User: Which surface of the target does this minibinder cover? The target is Crooked neck-like protein 1 from Triticeae, possibly a single domain.

Target: MADQAITEMSVEAKRAEFESGTAADPGNDELWRRFVKFELEEGGGIEAARAVYERTLAALPDGEAHMWGWFRTEREFGDVDSQRRALQRWARWAQAPSGPS

Starting binder: MSEEKKIVFAIFREYYDIKEKKKNNPEDEEIERESKKTLARIKFLLKNKIYKDTLRKFAEEQKEIAKTLADKNEYAKDYLEFLEDFLKLLDKI

Structure prediction before any mutation:
Amino acid sequence: MADQAITEMSVEAKRAEFESGTAADPGNDELWRRFVKFELEEGGGIEAARAVYERTLAALPDGEAHMWGWFRTEREFGDVDSQRRALQRWARWAQAPSGPS
Amino acid sequence: MSEEKKIVFAIFREYYDIKEKKKNNPEDEEIERESKKTLARIKFLLKNKIYKDTLRKFAEEQKEIAKTLADKNEYAKDYLEFLEDFLKLLDKI
Repeated sequence: MADQAITEMSVEAKRAEFESGTAADPGNDELWRRFVKFELEEGGGIEAARAVYERTLAALPDGEAHMWGWFRTEREFGDVDSQRRALQRWARWAQAPSGPS
Repeated sequence: MSEEKKIVFAIFREYYDIKEKKKNNPEDEEIERESKKTLARIKFLLKNKIYKDTLRKFAEEQKEIAKTLADKNEYAKDYLEFLEDFLKLLDKI
């Protein structure tokens, strides 16, 4: 009981720091990766991590490492279907036309 | 998720893990020994034709997608090599 309550308060405070940090510096690749890792290890698990990945890709659309990271995350924490979808998402991203130049 | 999907995903994930551990620790005799034990368990589970056929279909699908990425991405190339190795394992069982 007490351990869970303390953990939940600590988790919420850490999330608020990540939310503030990514809002202030949305181009910070490392901060987004740490946010995902936090949600996987301490926070809301794979569902929360997926939500962070969606935001990461919106903020860093050229960040192929995050596509691979999402695929790796689904391989470890997801299931057959979610892993397949992550690989397909990465492939679609790679085939997307370049913006106008 | 069905019991079958859980088992096949566990097989796939464990095979990936032992290949990664060996790649990252090529001189570690303990990792080599443990990997052989894990591989023996995987081979035993793959005697089930349903698991083997499900994993073959999954791995072949993954391979076709990974091929579209492998020319420009080293992580995808590594994954493609893993998938080809896994398919060879399935062919031997």

Advisor: It covers a mostly helical surface, where the target's Trp68, Phe71, Val80, Leu87 and Trp90 lie among polar residues such as Arg75, Gln83 and Arg84. The binder meets it mainly through helices 1, 3 and 4. All structures and binding effects here are computed, and none is measured. Each step modifies the baseline, the best design so far.

User: What happens with glutamine 62 to tyrosine and leucine 69 to glutamine in the binder?

Advisor: Both sit in helix 3. Gln62 hydrogen-bonds to target Gln83 and touches Leu87, while Leu69 rests on target Trp90 and Ala91. The pair is predicted to be strongly deleterious and is dropped. No reliable bound arrangement emerges, possibly because a polar link and a hydrophobic contact are disturbed together.

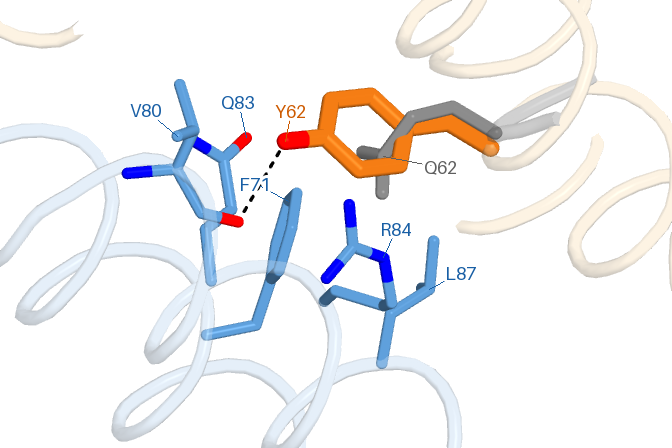
Glutamine 62 to tyrosine, with the old side chain gray, the new one orange, and target residues including Gln83 and Leu87 blue. Each close-up shows one of several predicted models, with close polar atoms joined by dashes; the discussion ignores those that don't recur across predictions.

User: And glutamine 62 to serine with alanine 66 to isoleucine?

Advisor: Gln62 bonds to target Gln83, whereas its helix neighbour Ala66 has no steady contact. This step is predicted to impair binding, so the baseline stays. Ile66 reaches target Trp90, but Ser62 only grazes Leu87, probably being too short to bond with Gln83. Binder Glu61 also loses target Arg84.

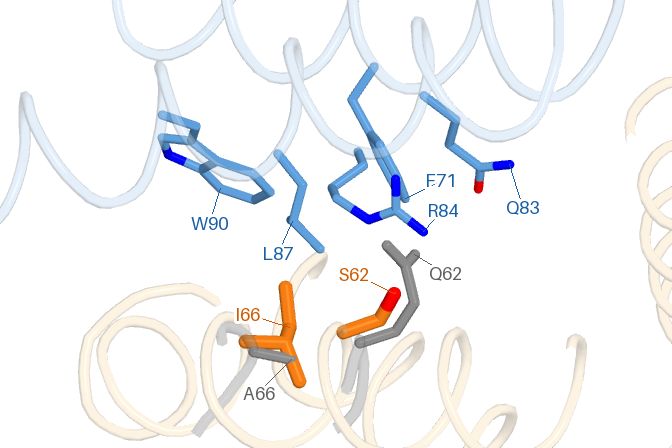
Glutamine 62 to serine and alanine 66 to isoleucine, near target Gln83, Leu87 and Trp90.

User: What about tyrosine 16 to glutamine and leucine 69 to arginine?

Advisor: Tyr16, in helix 1, lies against target Arg75 and hydrogen-bonds to it; Leu69 covers target Trp90 and Ala91. The variant is expected to be a much weaker binder and is discarded. Its placement is uncertain, and a charge at 69 may suit that nonpolar patch poorly.

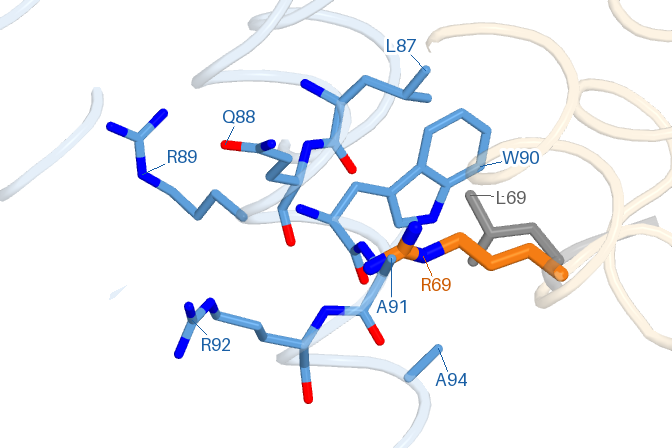
Leucine 69 to arginine, overlaid on the earlier pose near target Trp90 and Ala91.

User: Suppose tyrosine 16 to glutamine comes with tyrosine 79 to serine.

Advisor: Tyr16 meets target Arg75, and Tyr79 in helix 4 touches target Phe71 and bonds to Gln83. These replacements are predicted to impair binding severely and are not kept. No convincing complex forms. Losing the ring at 79 could leave Phe71 uncovered, though neither replacement is isolated.

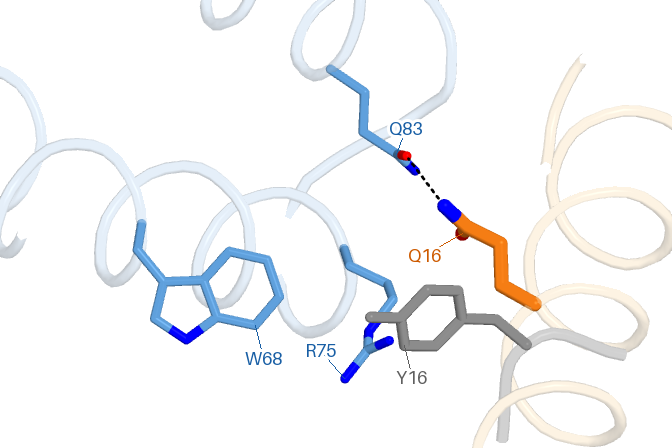
Tyrosine 16 to glutamine, with target Trp68, Arg75 and Gln83.

User: How about phenylalanine 12 to leucine, glutamine 62 to isoleucine and alanine 76 to lysine?

Advisor: Phe12 in helix 1 grazes target Gln83, Gln62 bonds to it, and Ala76 in helix 4 sits against target Trp90. The set is predicted to be highly deleterious and is dropped. There is no dependable pose, but isoleucine cannot supply that hydrogen bond, and lysine may crowd Trp90.

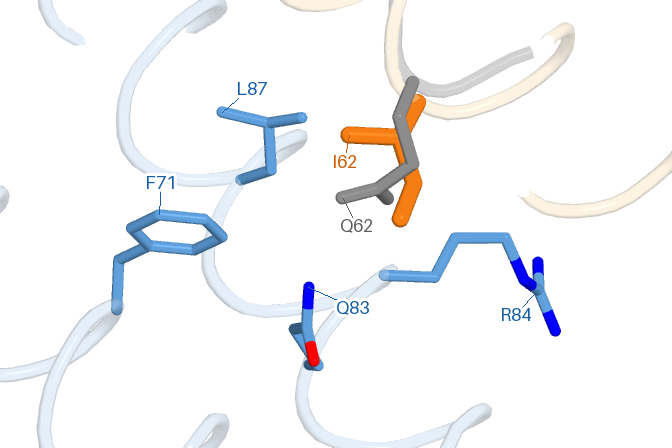
Glutamine 62 to isoleucine, overlaid on the earlier pose near target Gln83 and Leu87.

User: What of valine 8 to isoleucine and glutamate 61 to tyrosine?

Advisor: Val8 in helix 1 brushes target Val80; Glu61 in helix 3 lies against target Arg84. A far weaker binder is expected, and the baseline holds. The binder cannot be placed reliably, perhaps because Arg84 loses an acidic neighbour.

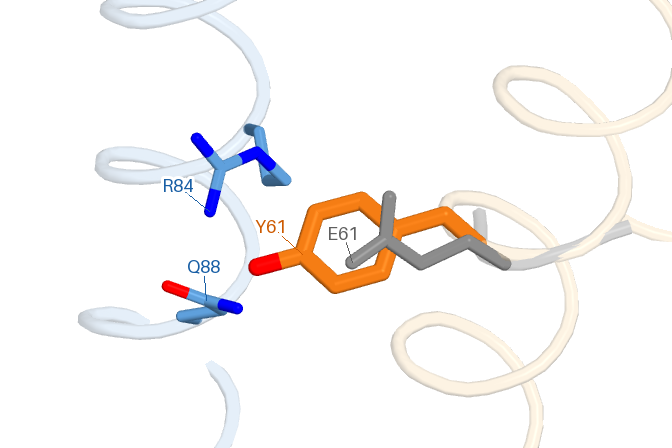
Glutamate 61 to tyrosine, overlaid on the earlier pose beside target Arg84 and Gln88.

User: And glutamate 61 to aspartate with leucine 69 to isoleucine?

Advisor: Glu61 touches target Arg84, and Leu69 target Trp90 and Ala91. This step is predicted to improve binding and becomes the baseline. Asp61 forms a salt bridge with Arg84, which binder Ile65 now touches too, and Ile69 keeps both partners. The shorter acid may position its charge better, although either replacement could contribute.

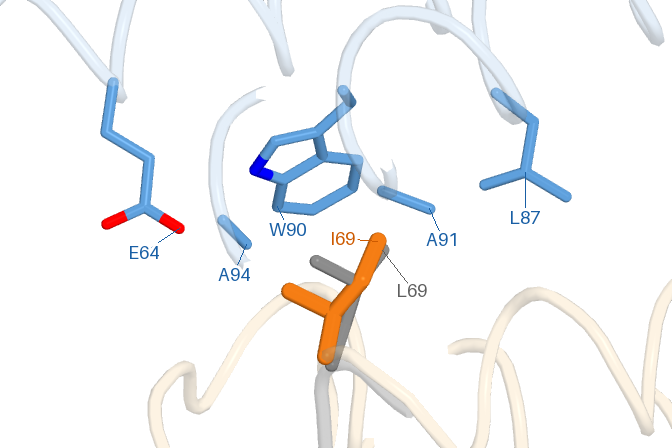
Leucine 69 to isoleucine, with target Leu87, Trp90 and Ala91.

User: What do phenylalanine 9 to tryptophan and tyrosine 16 to glutamate do?

Advisor: Phe9 in helix 1 nestles against target Arg75, Gly78, Asp79, Val80 and Gln83; Tyr16 bonds to Arg75. The pair is predicted to be neutral and is not adopted. Trp9 retains those partners except Gly78, while binder Glu16 and Glu20 form salt bridges with target Arg75 and Arg72, respectively. Gains and losses may cancel.

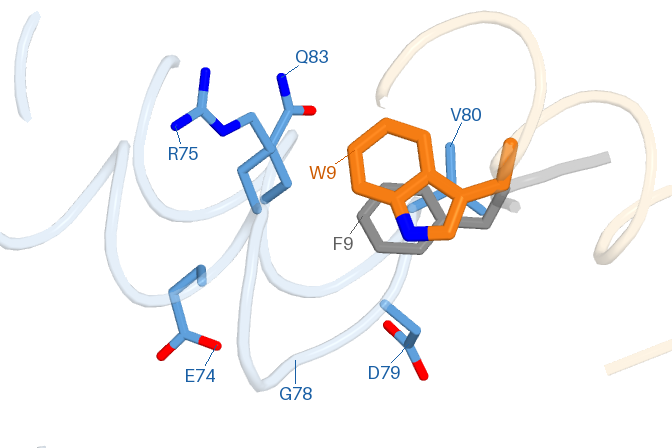
Phenylalanine 9 to tryptophan, among target Arg75, Asp79, Val80 and Gln83.

User: Consider isoleucine 65 to glutamine and alanine 66 to lysine.

Advisor: In helix 3, Ile65 leans on target Arg84 and Leu87, and Ala66 just reaches Leu87. The step is predicted to be strongly deleterious and is discarded. No trustworthy pose results, plausibly because Leu87 needs nonpolar cover.

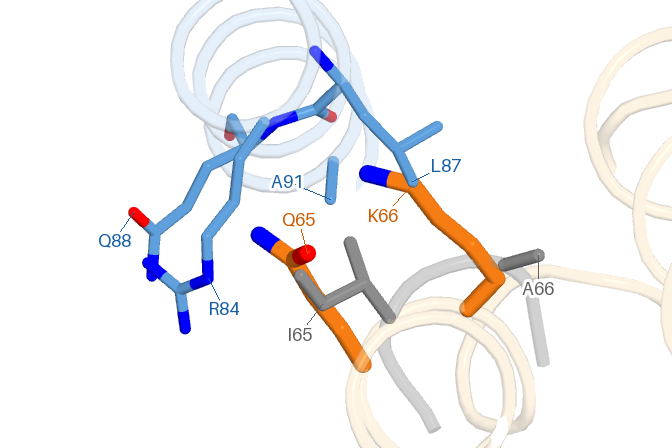
Isoleucine 65 to glutamine and alanine 66 to lysine, overlaid on the earlier pose near target Arg84 and Leu87.

User: What about phenylalanine 9 to tyrosine and glutamine 62 to valine?

Advisor: Phe9 lies across the target's Gly78–Asp79 loop, and Gln62 bonds to target Gln83. Together they are predicted to impair binding greatly, so neither stays. Tyr9 hydrogen-bonds to the target backbone at Glu74, Arg75 and Glu76, and Val62 keeps target Leu87. Both lose Gln83, which may outweigh the new bonds.

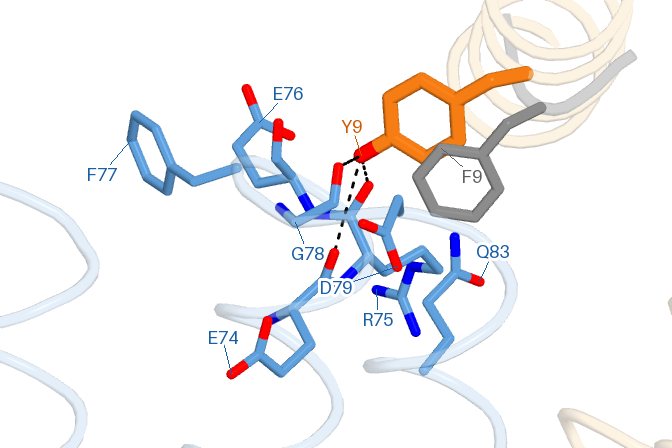
Phenylalanine 9 to tyrosine, beside target Glu74, Arg75 and Glu76.

User: And aspartate 61 to tyrosine with isoleucine 69 to lysine?

Advisor: Asp61 pairs with target Arg84; Ile69 covers target Trp90 and Ala91. This variant is expected to be a much weaker binder and is dropped. Its pose is unresolved, and removing a salt bridge while adding charge to a hydrophobic contact is a likely cause.

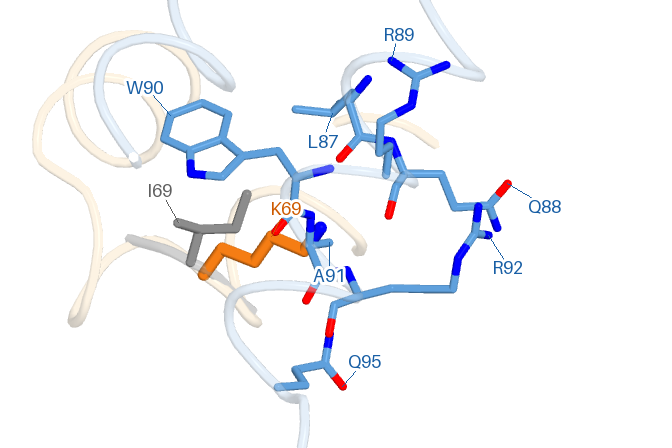
Isoleucine 69 to lysine, overlaid on the earlier pose near target Trp90 and Ala91.

User: How do lysine 72 to glutamine and tyrosine 75 to isoleucine fare?

Advisor: Lys72, in a loop, bonds to the backbone of target Ala94, and Tyr75 in helix 4 rests on target Trp68. The pair is predicted to be highly deleterious and is set aside. Without a credible complex, contacts cannot explain why.

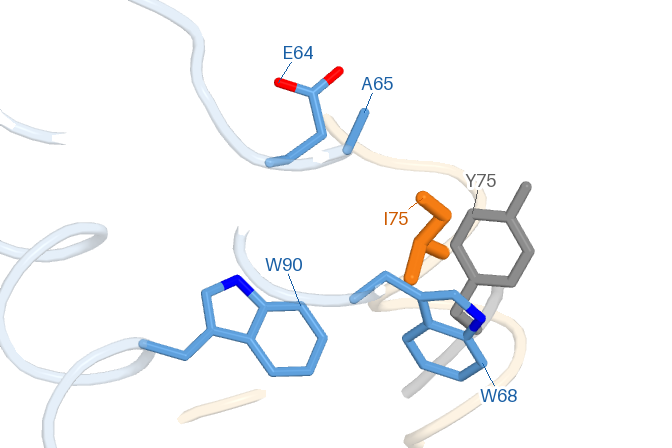
Tyrosine 75 to isoleucine, with target Glu64, Trp68 and Trp90.

User: What of arginine 13 to tryptophan, isoleucine 69 to histidine and alanine 76 to methionine?

Advisor: Arg13 in helix 1 skims target Arg75, Glu76 and Gly78, while Ile69 and Ala76 both touch target Trp90. These are predicted to impair binding severely, leaving the baseline unchanged. No firm placement emerges; the larger side chains may fit badly around Trp90.

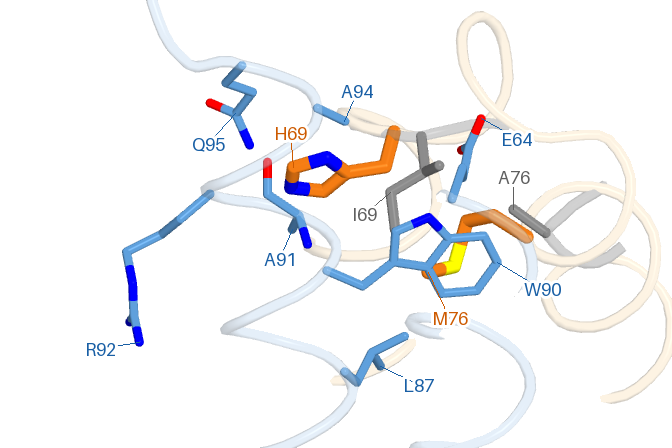
Isoleucine 69 to histidine and alanine 76 to methionine, overlaid on the earlier pose near target Trp90 and Ala91.

User: And lysine 5 to methionine, isoleucine 65 to tyrosine and tyrosine 75 to leucine?

Advisor: Lys5 in helix 1 forms a salt bridge with target Asp81, Ile65 meets target Arg84 and Leu87, and Tyr75 meets target Trp68. A far weaker binder is expected, and nothing is kept. The pose is uncertain, perhaps because all three contacting helices are disturbed.

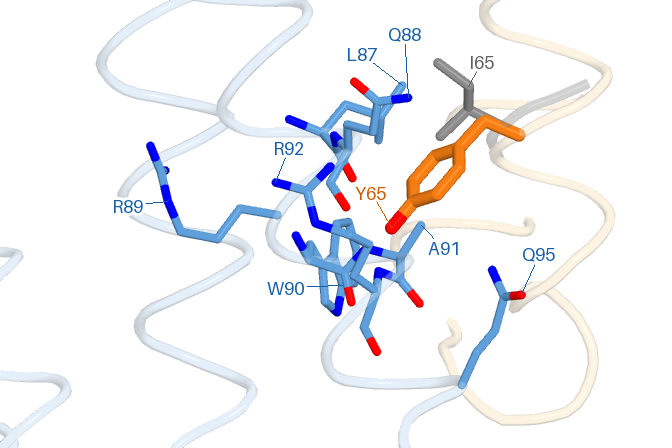
Isoleucine 65 to tyrosine, overlaid on the earlier pose near target Leu87 and Gln88.

User: What happens with tyrosine 16 to glutamine and tyrosine 75 to asparagine?

Advisor: Tyr16 bonds to target Arg75, and Tyr75 touches target Trp68. The step is predicted to be beneficial, and both replacements join the baseline. Each amide still touches the old partner, though the hydrogen bond goes. Binder Arg13 now contacts Arg75 and binder Glu20 forms a salt bridge with it, possibly using the freed space. The earlier losses involving Gln16 therefore probably owe more to the accompanying replacements.

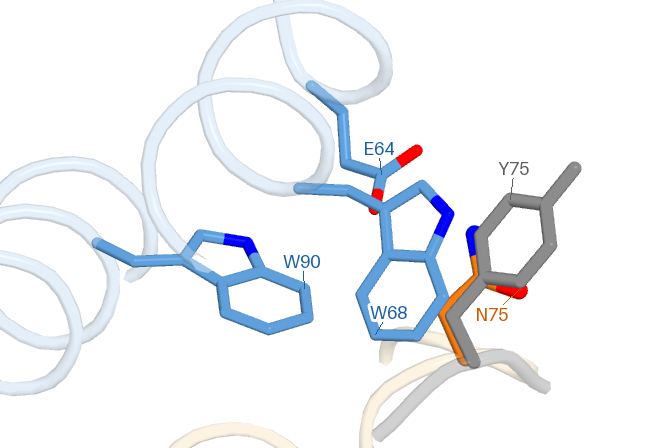
Tyrosine 75 to asparagine, with target Glu64, Trp68 and Trp90.

User: How about lysine 22 to leucine and asparagine 73 to serine?

Advisor: Lys22 in helix 1 has no steady contact; loop residue Asn73 bonds to target Glu64 and touches Trp90. This variant is expected to be a stronger binder and becomes the baseline. Ser73 keeps the Glu64 bond but leaves Trp90, binder Lys72 settles against target Ala94, and Leu22 still lacks a partner. The loop may sit better, though the contacts leave the cause open.

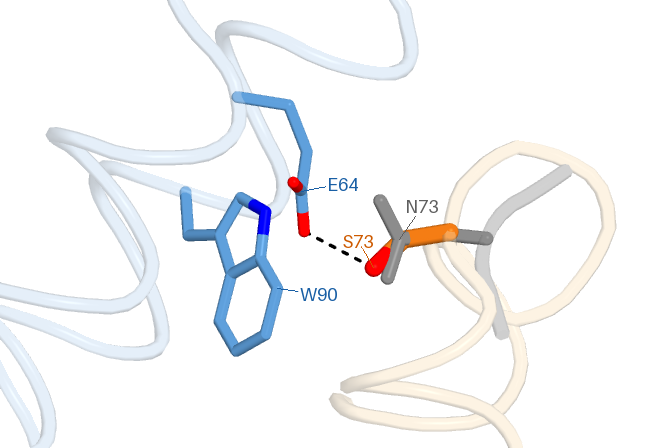
Asparagine 73 to serine, beside target Glu64 and Trp90.

User: And methionine 1 to serine with aspartate 17 to asparagine?

Advisor: Met1, at the binder's tip, touches target Asp79 and Val80; Asp17 in helix 1 lies near the like-charged target Glu76. The pair is predicted to be neutral, so the baseline stands. Ser1 makes no lasting contact, and Asn17 only brushes target Arg75 and Glu76. Reduced repulsion might offset the lost packing.

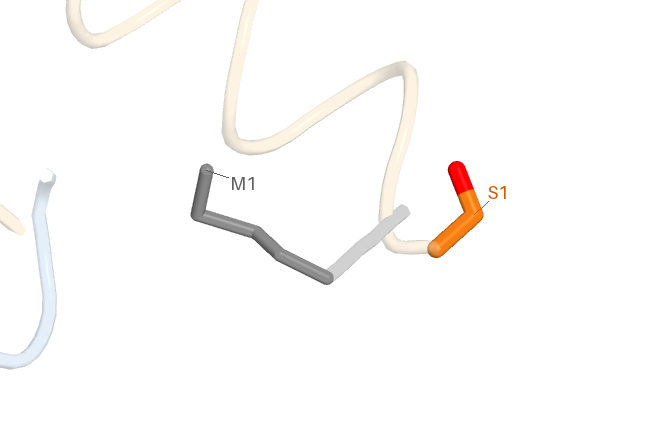
Methionine 1 to serine, with the old binder overlaid on the new pose and no target residue close enough to draw.

User: What about phenylalanine 58 to isoleucine, threonine 68 to isoleucine and aspartate 78 to tyrosine?

Advisor: In helix 3, Phe58 touches target Val80 and Thr68 bonds to target Gln95; Asp78 in helix 4 has no steady partner. The set is predicted to improve binding and is carried forward. Ile58 keeps Val80, Ile68 lies against target Ala91 and Gln95, and Tyr78 reaches target Trp68. Binder Gln16 takes over from Tyr79 in bonding to target Gln83. Broader nonpolar contact may explain the gain, but no replacement is isolated.

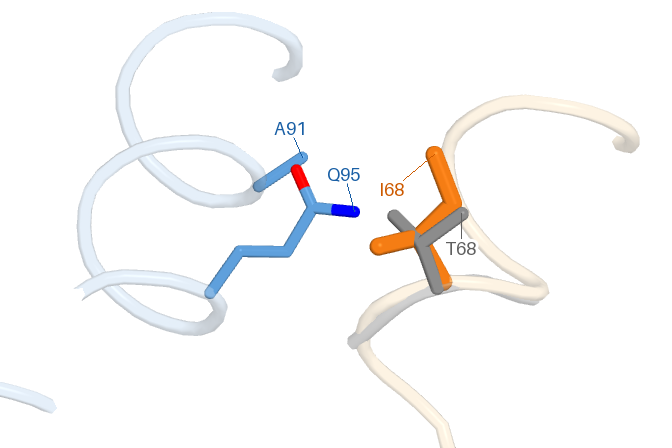
Threonine 68 to isoleucine, beside target Ala91 and Gln95.

User: What do alanine 66 to arginine and alanine 76 to glutamine do?

Advisor: Ala66 grazes target Leu87, and Ala76 sits on target Trp90. The step is predicted to be strongly deleterious and is dropped. Arg66 reaches target Phe71 and Leu87, and Gln76 keeps Trp90, but binder Lys5 loses target Val80 while binder Phe9 and Gln16 lose target Gln83. The added bulk may shift helix 1 on the target.

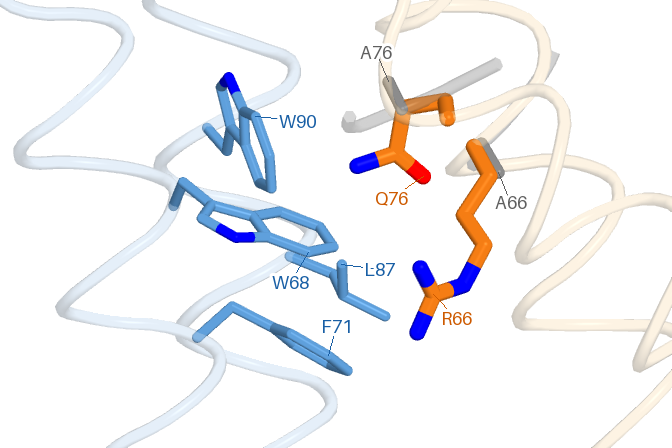
Alanine 66 to arginine and alanine 76 to glutamine, with target Phe71, Leu87 and Trp90.

User: Which design is best overall?

Advisor: It is the baseline carrying Gln16, Leu22, Ile58, Asp61, Ile68, Ile69, Ser73, Asn75 and Tyr78. It is expected to be a much stronger binder than the start, and its interface is modelled with confidence.

Final binder: MSEEKKIVFAIFREYQDIKEKLKNNPEDEEIERESKKTLARIKFLLKNKIYKDTLRKIAEDQKEIAKIIADKSENAKYYLEFLEDFLKLLDKI

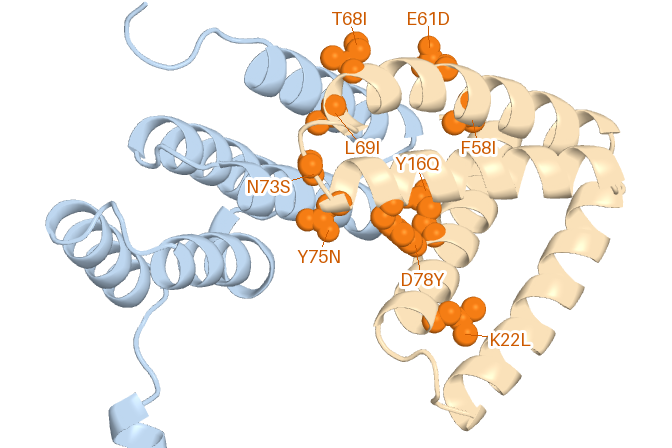
The whole final complex, with the target pale blue, the binder pale orange and side chains that differ from the start as orange spheres.

User: What does this target want from a binder?

Advisor: The predictions favor aliphatic side chains at binder positions 65, 68 and 69 along the target's stretch of Leu87, Trp90 and Ala91, with a small alanine at 76. They also favor binder Phe9 across the target loop, Ile58 on target Val80 and Tyr78 on target Trp68.

Around these, the favored polar pairings are binder Gln62 and Gln16 with target Gln83, and binder Ser73 and Asn75 with target Glu64. Opposite charges meet where binder Lys5 faces target Asp81, Asp61 faces target Arg84, and Asp17 and Glu20 face target Arg75.

The predictions argue against replacing binder Gln62, placing polar or charged residues at 65 or 69, enlarging 66 or 76, or putting tyrosine at 61. Because every step combines replacements, these preferences remain inferences about individual positions.